# Nanobody variants against ribosome-binding factor A

The target was ribosome-binding factor A from *Wigglesworthia glossinidia brevipalpis*: MHSRENNRKFKISKEIQRKIALILQQKINDPRIGISTVSGVDLSSDFSHAKIFVTFLNKNTKQQIKSGLFILNKASFFIRKILNKTMRLRIIPKLTFIYDYSLIKGRNIDDLFNNNIVKISKKSI

The starting binder was a 115-residue nanobody: QLQLVESGGGLVQAGGSMRLSCAASRNIGYYIMGWHRQAPGKQRELVAKIYSGRTNYADSVKGRFTISRDNTKNTVYLQMNSLKVEDTAVYYCAAMSLVTIDMYWGQGTQVTVSS

Predicted structure:
């Protein structure tokens, strides 16, 4: 029973990942997002919420990444509605787009948390 | 706004141990969490960070310090062992939202290591 539920959660997560990647490529036309990659999906146990991990090919600064994430999250309701039309689930999860920090080693943005620059240490809201 | 409150600092003899805690006002699952420190006259520097079970440490503290998190308490810990006088600093809890890419800082807690 536990392994069957985990297998279904995994299969649904992979389907969501694929569908959102297509939606971002075909239906989202905001240049501030640019080229994005959906690198993973973390679906909650009750299937009500999904973390959508993303990276951006052409964004190298904090402000560029912040802008892309802001637009994606502002569009999350629209993306969810499209997802609903293409998936046969009883419950379509709410979507939160988050930056995939695990993939940024060796990039300029890798240092955002490391705070090697004093100006970054002055928090934003 | 994410608020961070550090505790556990104080005075300790060299070779001793100390544990810092950082309580967060929100679910920390969307954040990189960690610790920075600032010694007198020096720039603030990364000590340790943790995200999704992955940890990273400054070279100067590897093997002596351990960062951990308790998501149910929204708390991050820094276990500091084999303390040196050079570890004397104000230690700051730090968080970066992976949704907004905003940084948040605690007020800092003083750690003083006496010889």
């Amino acid at each position: 029973m536990h392994s069957r539920e985990n297998n279904r959660k995994f299969k649904i997560s992979k389907e969501i990942q694929r569908k959102i990647a297509l939606i971002l490529q075909q239906k989202i036309n905001d240049p501030r997002i640019g080229i994005s990659t959906v690198s993973g999906v973390d679906l909650s146990s009750d299937f009500s919420h999904a973390k959508i991990f993303v990276t951006f090919l052409n964004k190298n600064t904090k402000q560029q990444i912040k802008s892309g994430l802001f637009i994606l999250n502002k569009a999350s309701f629209f993306i969810r509605k499209i997802l609903n039309k293409t998936m046969r689930l009883r419950i379509i999860p709410k979507l939160t787009f988050i930056y995939d920090y695990s993939l940024i080693k060796g990039r300029n943005i890798d240092d955002l948390f490391n705070n090697n620059i004093v100006k970054i240490s002055k928090k934003s809201i | 706004q994410l608020q961070l409150v550090e505790s556990g600092g104080g005075l300790v003899q060299a070779g001793g141990s100390m544990r810092l805690s950082c309580a967060a006002s929100r679910n920390i699952g969307y954040y990189i969490m960690g610790w920075h420190r600032q010694a007198p006259g020096k720039q603030r520097e990364l000590v340790a960070k943790i995200y999704s079970g992955r940890t990273n440490y400054a070279d100067s503290v590897k093997g002596r310090f351990t960062i951990s998190r308790d998501n149910t308490k929204n708390t991050v810990y820094l276990q500091m062992n084999s303390l040196k006088v050079e570890d004397t600093a104000v230690y700051y809890c730090a968080a970066m939202s992976l949704v907004t890419i905003d940084m948040y800082w605690g007020q800092g807690t003083q750690v003083t290591v006496s010889s």

The site spanned a target sheet bearing Lys51, Thr96, Ile98 and Tyr99, a helix presenting Lys62 and Lys66, and a hydrophobic patch of Tyr101, Leu112 and Phe113. The binder's CDR3 reached all three, with support from CDR1, CDR2 and the framework. Numbering is sequential along each chain and follows no antibody scheme.

All structures and outcomes here were computed, and none was verified by experiment.

## 1. I32R

With I32R, the binder was predicted to hold the target more loosely. In CDR1, Ile32 had rested against target Tyr101 and Phe113. The variant could not be placed reliably, perhaps because a long, charged side chain suited those rings poorly.

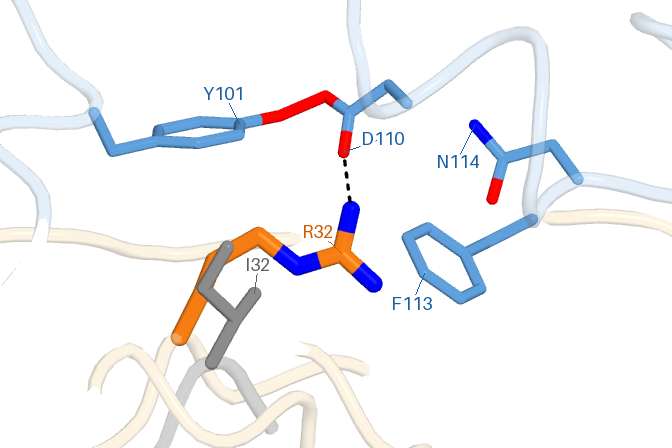
I32R with target Tyr101, Asp110, Phe113 and Asn114, the old side chain gray, the new one orange and target residues blue. Here and below, any dashes link polar atoms that lie close in one sampled model; a bond that most other predictions lack is treated as absent in the text.

## 2. D102G

For the D102G variant, predicted binding strength shrank. CDR3's Asp102 had formed a salt bridge with target Lys66, and no dependable pose emerged without it. Glycine removes the charge and loosens the backbone; either could have mattered.

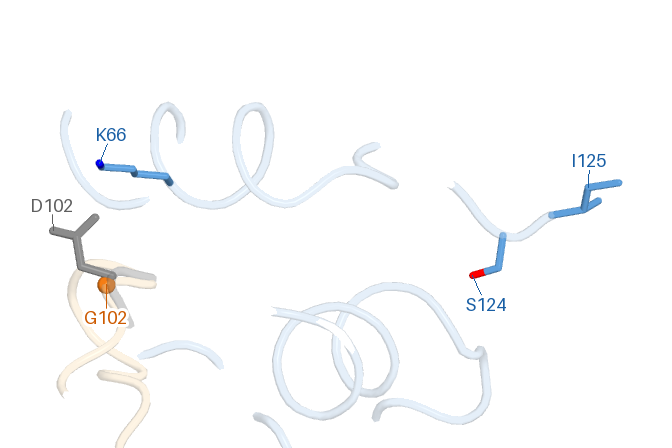
D102G with target Lys66, Ser124 and Ile125.

## 3. I32V

When I32V was modeled, the complex was stabilized, and this design became the running best. Valine, one carbon smaller, still touched target Tyr101 and Phe113, while binder Lys49 stopped packing against that tyrosine. The contacts did not explain the gain.

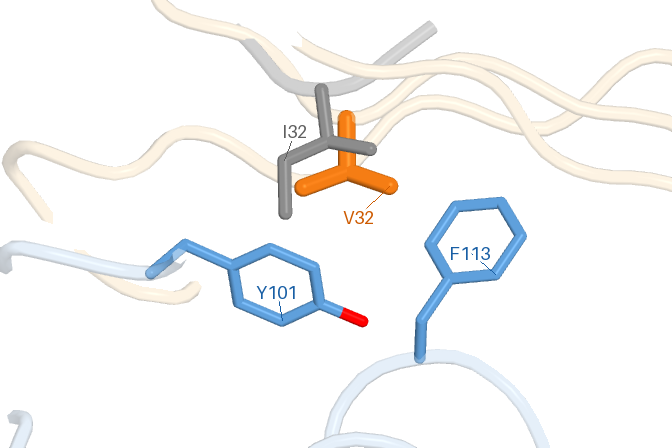
I32V beside target Tyr101 and Phe113.

## 4. A94M and L98I

Following A94M and L98I, predicted binding was far worse than for the running best, with no trustworthy pose. In CDR3, Ala94 had touched target Phe113, while Leu98 had lain against target Tyr99 and Tyr101, pairing backbones with the former. Methionine's bulk or isoleucine's branching near the backbone may have interfered.

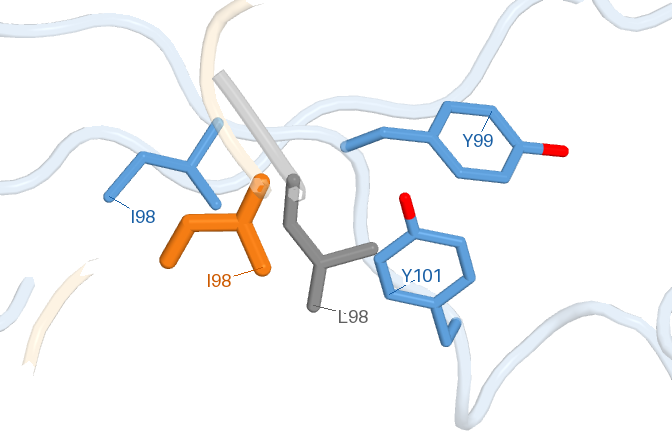
L98I with target Ile98, Tyr99 and Tyr101.

## 5. N56D and M96L

With N56D and M96L, predicted recognition improved, and both changes were carried forward. CDR2 position 56 made no lasting contact either way. CDR3's Leu96 kept target Leu112 and Phe113 but lost Tyr101, while binder Tyr30, Ile101 and Met103 gained packing against target Thr96, Ile109 and Leu112, respectively. Neither change could be credited alone.

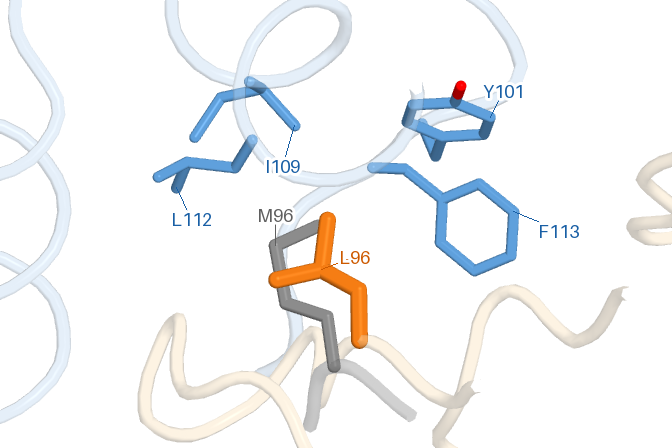
M96L among target Tyr101, Ile109, Leu112 and Phe113.

## 6. Y30R and Y51W

Carrying Y30R and Y51W, the binder was predicted to bind far more loosely. CDR1's Tyr30 had leaned on target Lys51, Thr96 and Ile98; arginine kept the latter two but put a positive charge near the lysine, a plausible source of repulsion. In CDR2, Trp51 met target Tyr101 as tyrosine had. Binder contacts with target Ile109 and Leu112 also thinned.

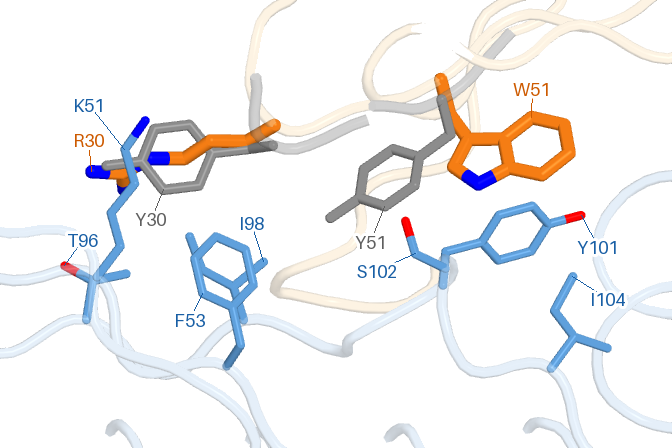
Y30R and Y51W with target residues including Lys51, Thr96, Ile98 and Tyr101.

## 7. G34K and L98V

For G34K with L98V, computed binding strength fell sharply, and the pose was uncertain. CDR1's Gly34 had grazed target Phe113, where lysine may have lacked room. Valine might also have fallen short of target Ile98 and Tyr101, which binder Leu98 had reached.

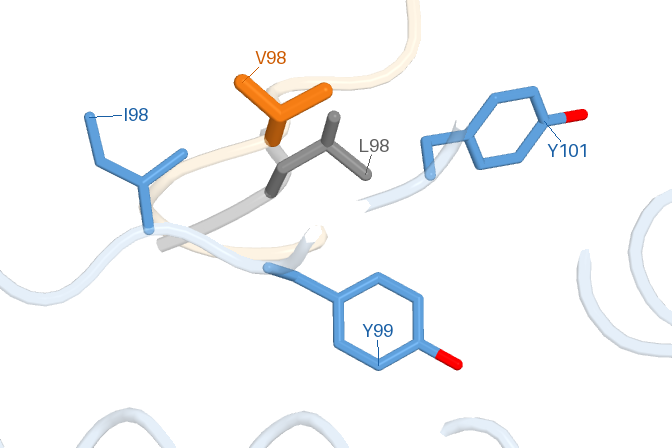
L98V with target Ile98, Tyr99 and Tyr101.

## 8. T100D

T100D stabilized the modeled complex and joined the running best. The backbone of CDR3's Thr100 had hydrogen-bonded to target Lys66, which aspartate only brushed. However, binder Asp102 gained a salt bridge with target Lys62, suggesting that a more acidic loop suited this basic helix.

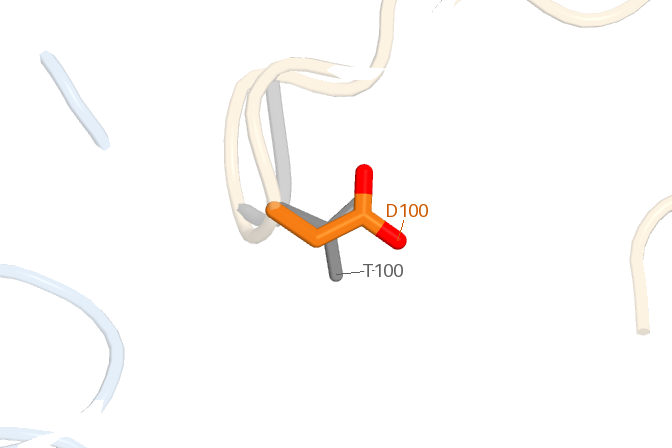
T100D, with no target residue near enough to draw.

## 9. L96M and M103D

Following L96M and M103D, the target was predicted to be bound better, and both changes were kept. In CDR3, Asp103 traded methionine's packing against target Leu112 and Phe113 for a salt bridge with Lys62. Binder Met96 still covered that hydrophobic pair and exchanged target Ile109 for Lys62 and Tyr101.

The pose shifted: binder Tyr30 left target Thr96 for Phe53 and a hydrogen bond with Asp42, while binder Lys49 lost a salt bridge with target Asp110. The two changes may have cooperated around target Lys62.

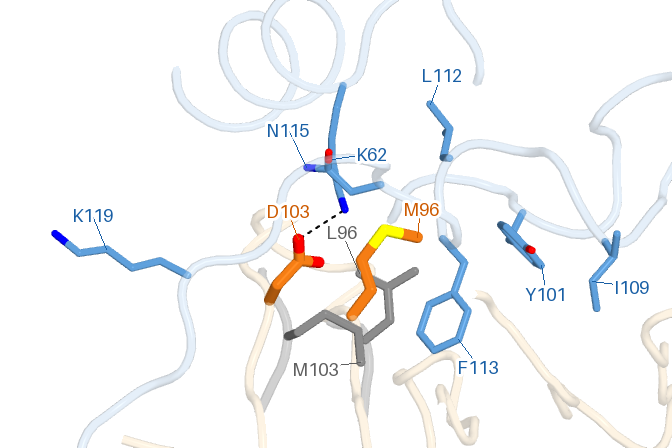
L96M and M103D with target residues including Lys62, Tyr101, Leu112 and Phe113.

## 10. M96L

With M96L alone, predicted binding loosened. Leucine retained target Leu112 and Phe113 but lost Lys62 and Tyr101, and binder Lys49 lost its salt bridge with target Asp111. Methionine's longer reach apparently mattered in this setting, although leucine had been part of an improvement in design 5.

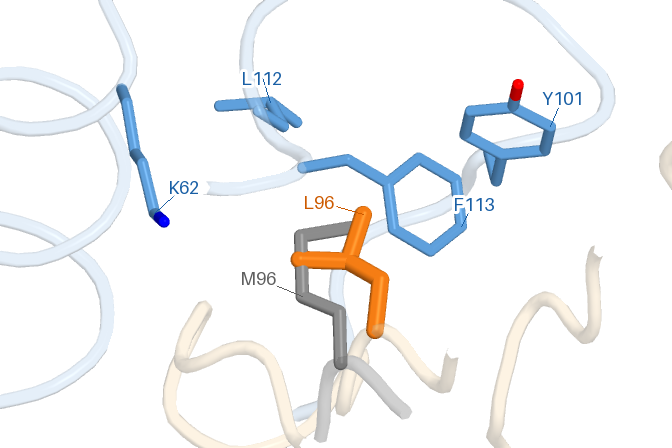
M96L with target Lys62, Tyr101, Leu112 and Phe113.

## 11. V32I and M96L

For V32I with M96L, expected binding strength declined. Binder Ile32 touched the same two target rings as valine, while binder Leu96 again missed target Lys62 and Tyr101. The extra carbon in CDR1 did not rescue the leucine variant.

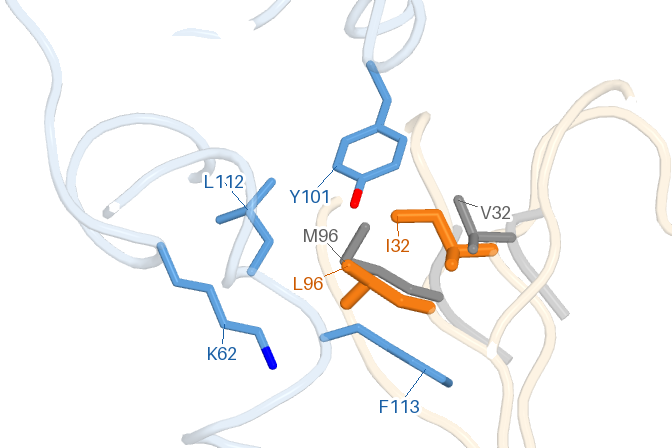
V32I and M96L with target Lys62, Tyr101, Leu112 and Phe113.

## 12. K49Y

When K49Y was modeled, the complex was greatly destabilized. CDR2's Lys49 had hydrogen-bonded to target Tyr101 and the Asn108 backbone, paired with Asp111 and touched Phe113. Tyrosine kept the Tyr101 bond and found target Ile109 and the Gly106 backbone, but could not replace the salt bridge. Framework Leu46 also left target Ile109, Phe113 and Asn114 for Asp110, possibly adding to the cost.

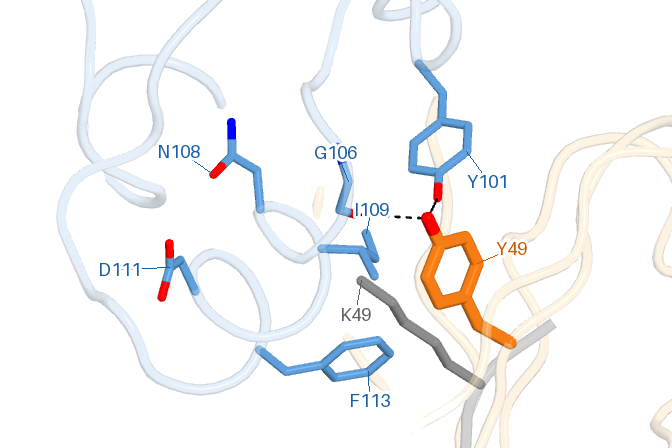
K49Y with target Tyr101, Gly106, Asn108, Ile109, Asp111 and Phe113.

## 13. V32I and D100W

Following V32I and D100W, predicted binding was far worse, with no reliable placement. Binder Val32 had met target Tyr101 and Phe113, and binder Asp100 had skimmed target Lys66 and Leu69. Replacing an acid with a bulky ring beside that helix may have compounded the return to the less favored isoleucine.

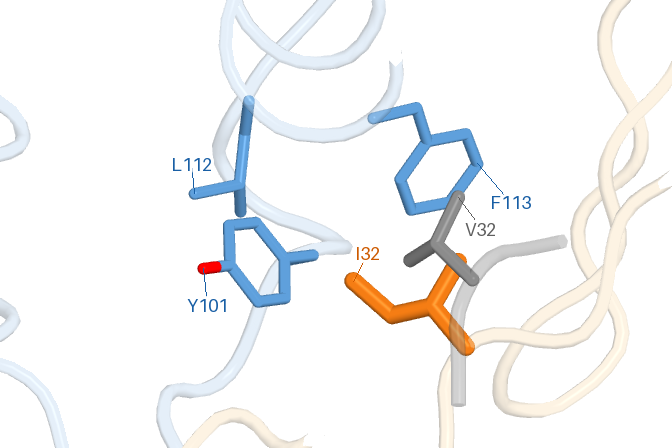
V32I with target Tyr101, Leu112 and Phe113.

## 14. L98D

In the L98D variant, computed recognition was far poorer than in the running best, and no convincing pose formed. Binder Leu98 had paired backbones with target Tyr99 and lain against Tyr101. Burying a carboxylate there would probably cost both hydration and hydrophobic packing.

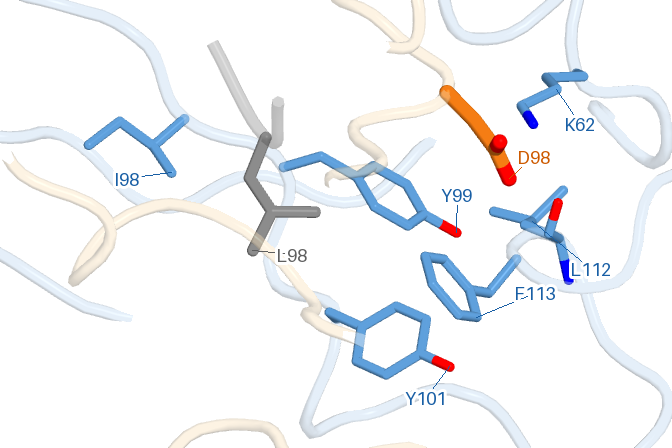
L98D laid onto the earlier design's pose, with target residues including Ile98, Tyr99 and Tyr101.

## 15. Y30N and D103M

With Y30N and D103M, the binder's predicted grip was far looser. Binder Asn30 hydrogen-bonded to target Lys51 and kept Ile98, but lost Asp42 and Phe53. Binder Met103 touched target Phe113 in place of the salt bridge to Lys62. Either loss could have dominated.

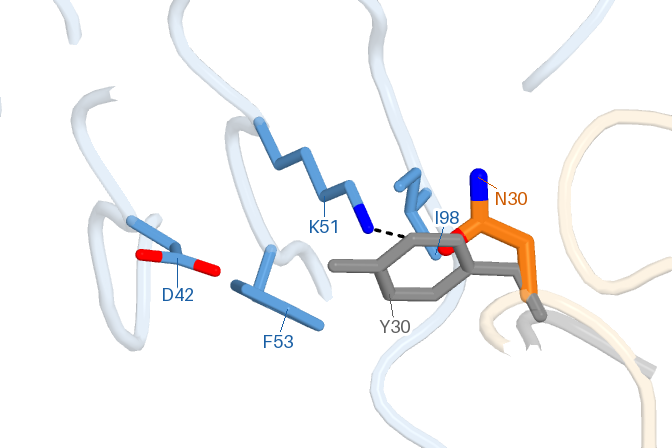
Y30N with target Asp42, Lys51, Phe53 and Ile98.

## 16. L98F and D103W

For L98F with D103W, predicted binding strength dropped steeply, leaving the pose unresolved. Phenylalanine may have crowded the backbone pairing with target Tyr99, and tryptophan could not supply aspartate's salt bridge to target Lys62.

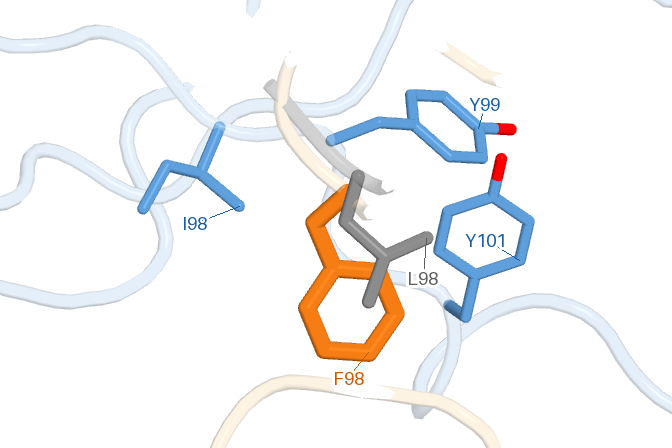
L98F with target Ile98, Tyr99 and Tyr101.

## 17. M96Y and V99K

When M96Y and V99K were modeled, the complex was strongly destabilized and had no clear arrangement. CDR3's Val99 had rested on target Thr96 and Ile98, its backbone bonded to Asn73. Lysine's charge may have been unwelcome there, or rigid tyrosine may have fitted poorly where binder Met96 had sat.

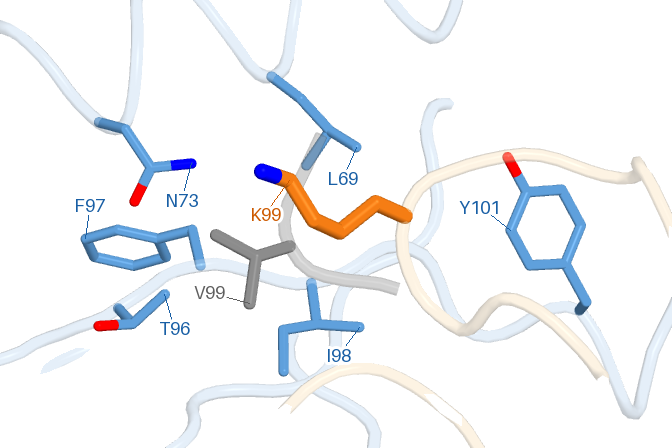
V99K with target residues including Asn73, Thr96 and Ile98.

## The overall best and what the target wants

Design 9 was the overall best, with predicted binding far better than the start and a confidently modeled interface. It carried I32V, N56D, T100D and M103D, with methionine restored at position 96.

Its sequence was: QLQLVESGGGLVQAGGSMRLSCAASRNIGYYVMGWHRQAPGKQRELVAKIYSGRTDYADSVKGRFTISRDNTKNTVYLQMNSLKVEDTAVYYCAAMSLVDIDDYWGQGTQVTVSS

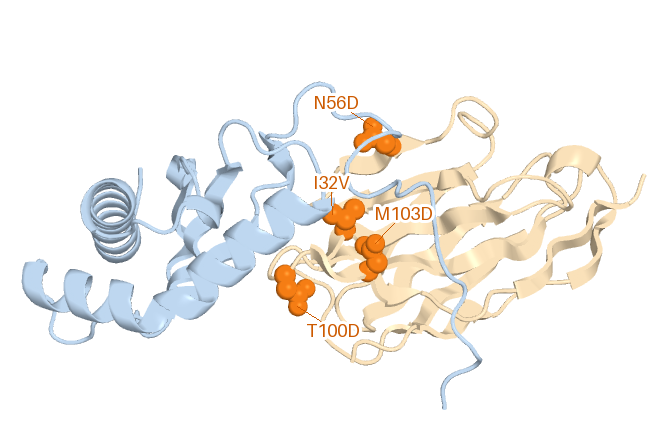
The final complex, target pale blue and binder pale orange, with side chains that differ from the start as orange spheres.

The predictions favored modestly sized hydrophobic side chains around target Tyr101 and Phe113: binder Val32, Leu98 and, alongside Asp103, Met96. Binder Leu98 also paired backbones with target Tyr99, while binder Val99 and Ile101 covered the strand and helix.

Around this core they favored complementary charge: an acidic CDR3 stretch of Asp100, Asp102 and Asp103 near target Lys62 and Lys66, and binder Lys49 opposite target Asp111. Binder Tyr30 offered the sheet both a ring and a hydrogen bond, although it was never changed alone.

They disfavored arginine at binder position 32, aspartate at 98, and removing the charge at 49 or 102. Added bulk at 34, 94, 96, 98, 100 or 103 and positive charge at 30 or 99 also fared poorly, but only paired changes tested these, so individual blame remained uncertain.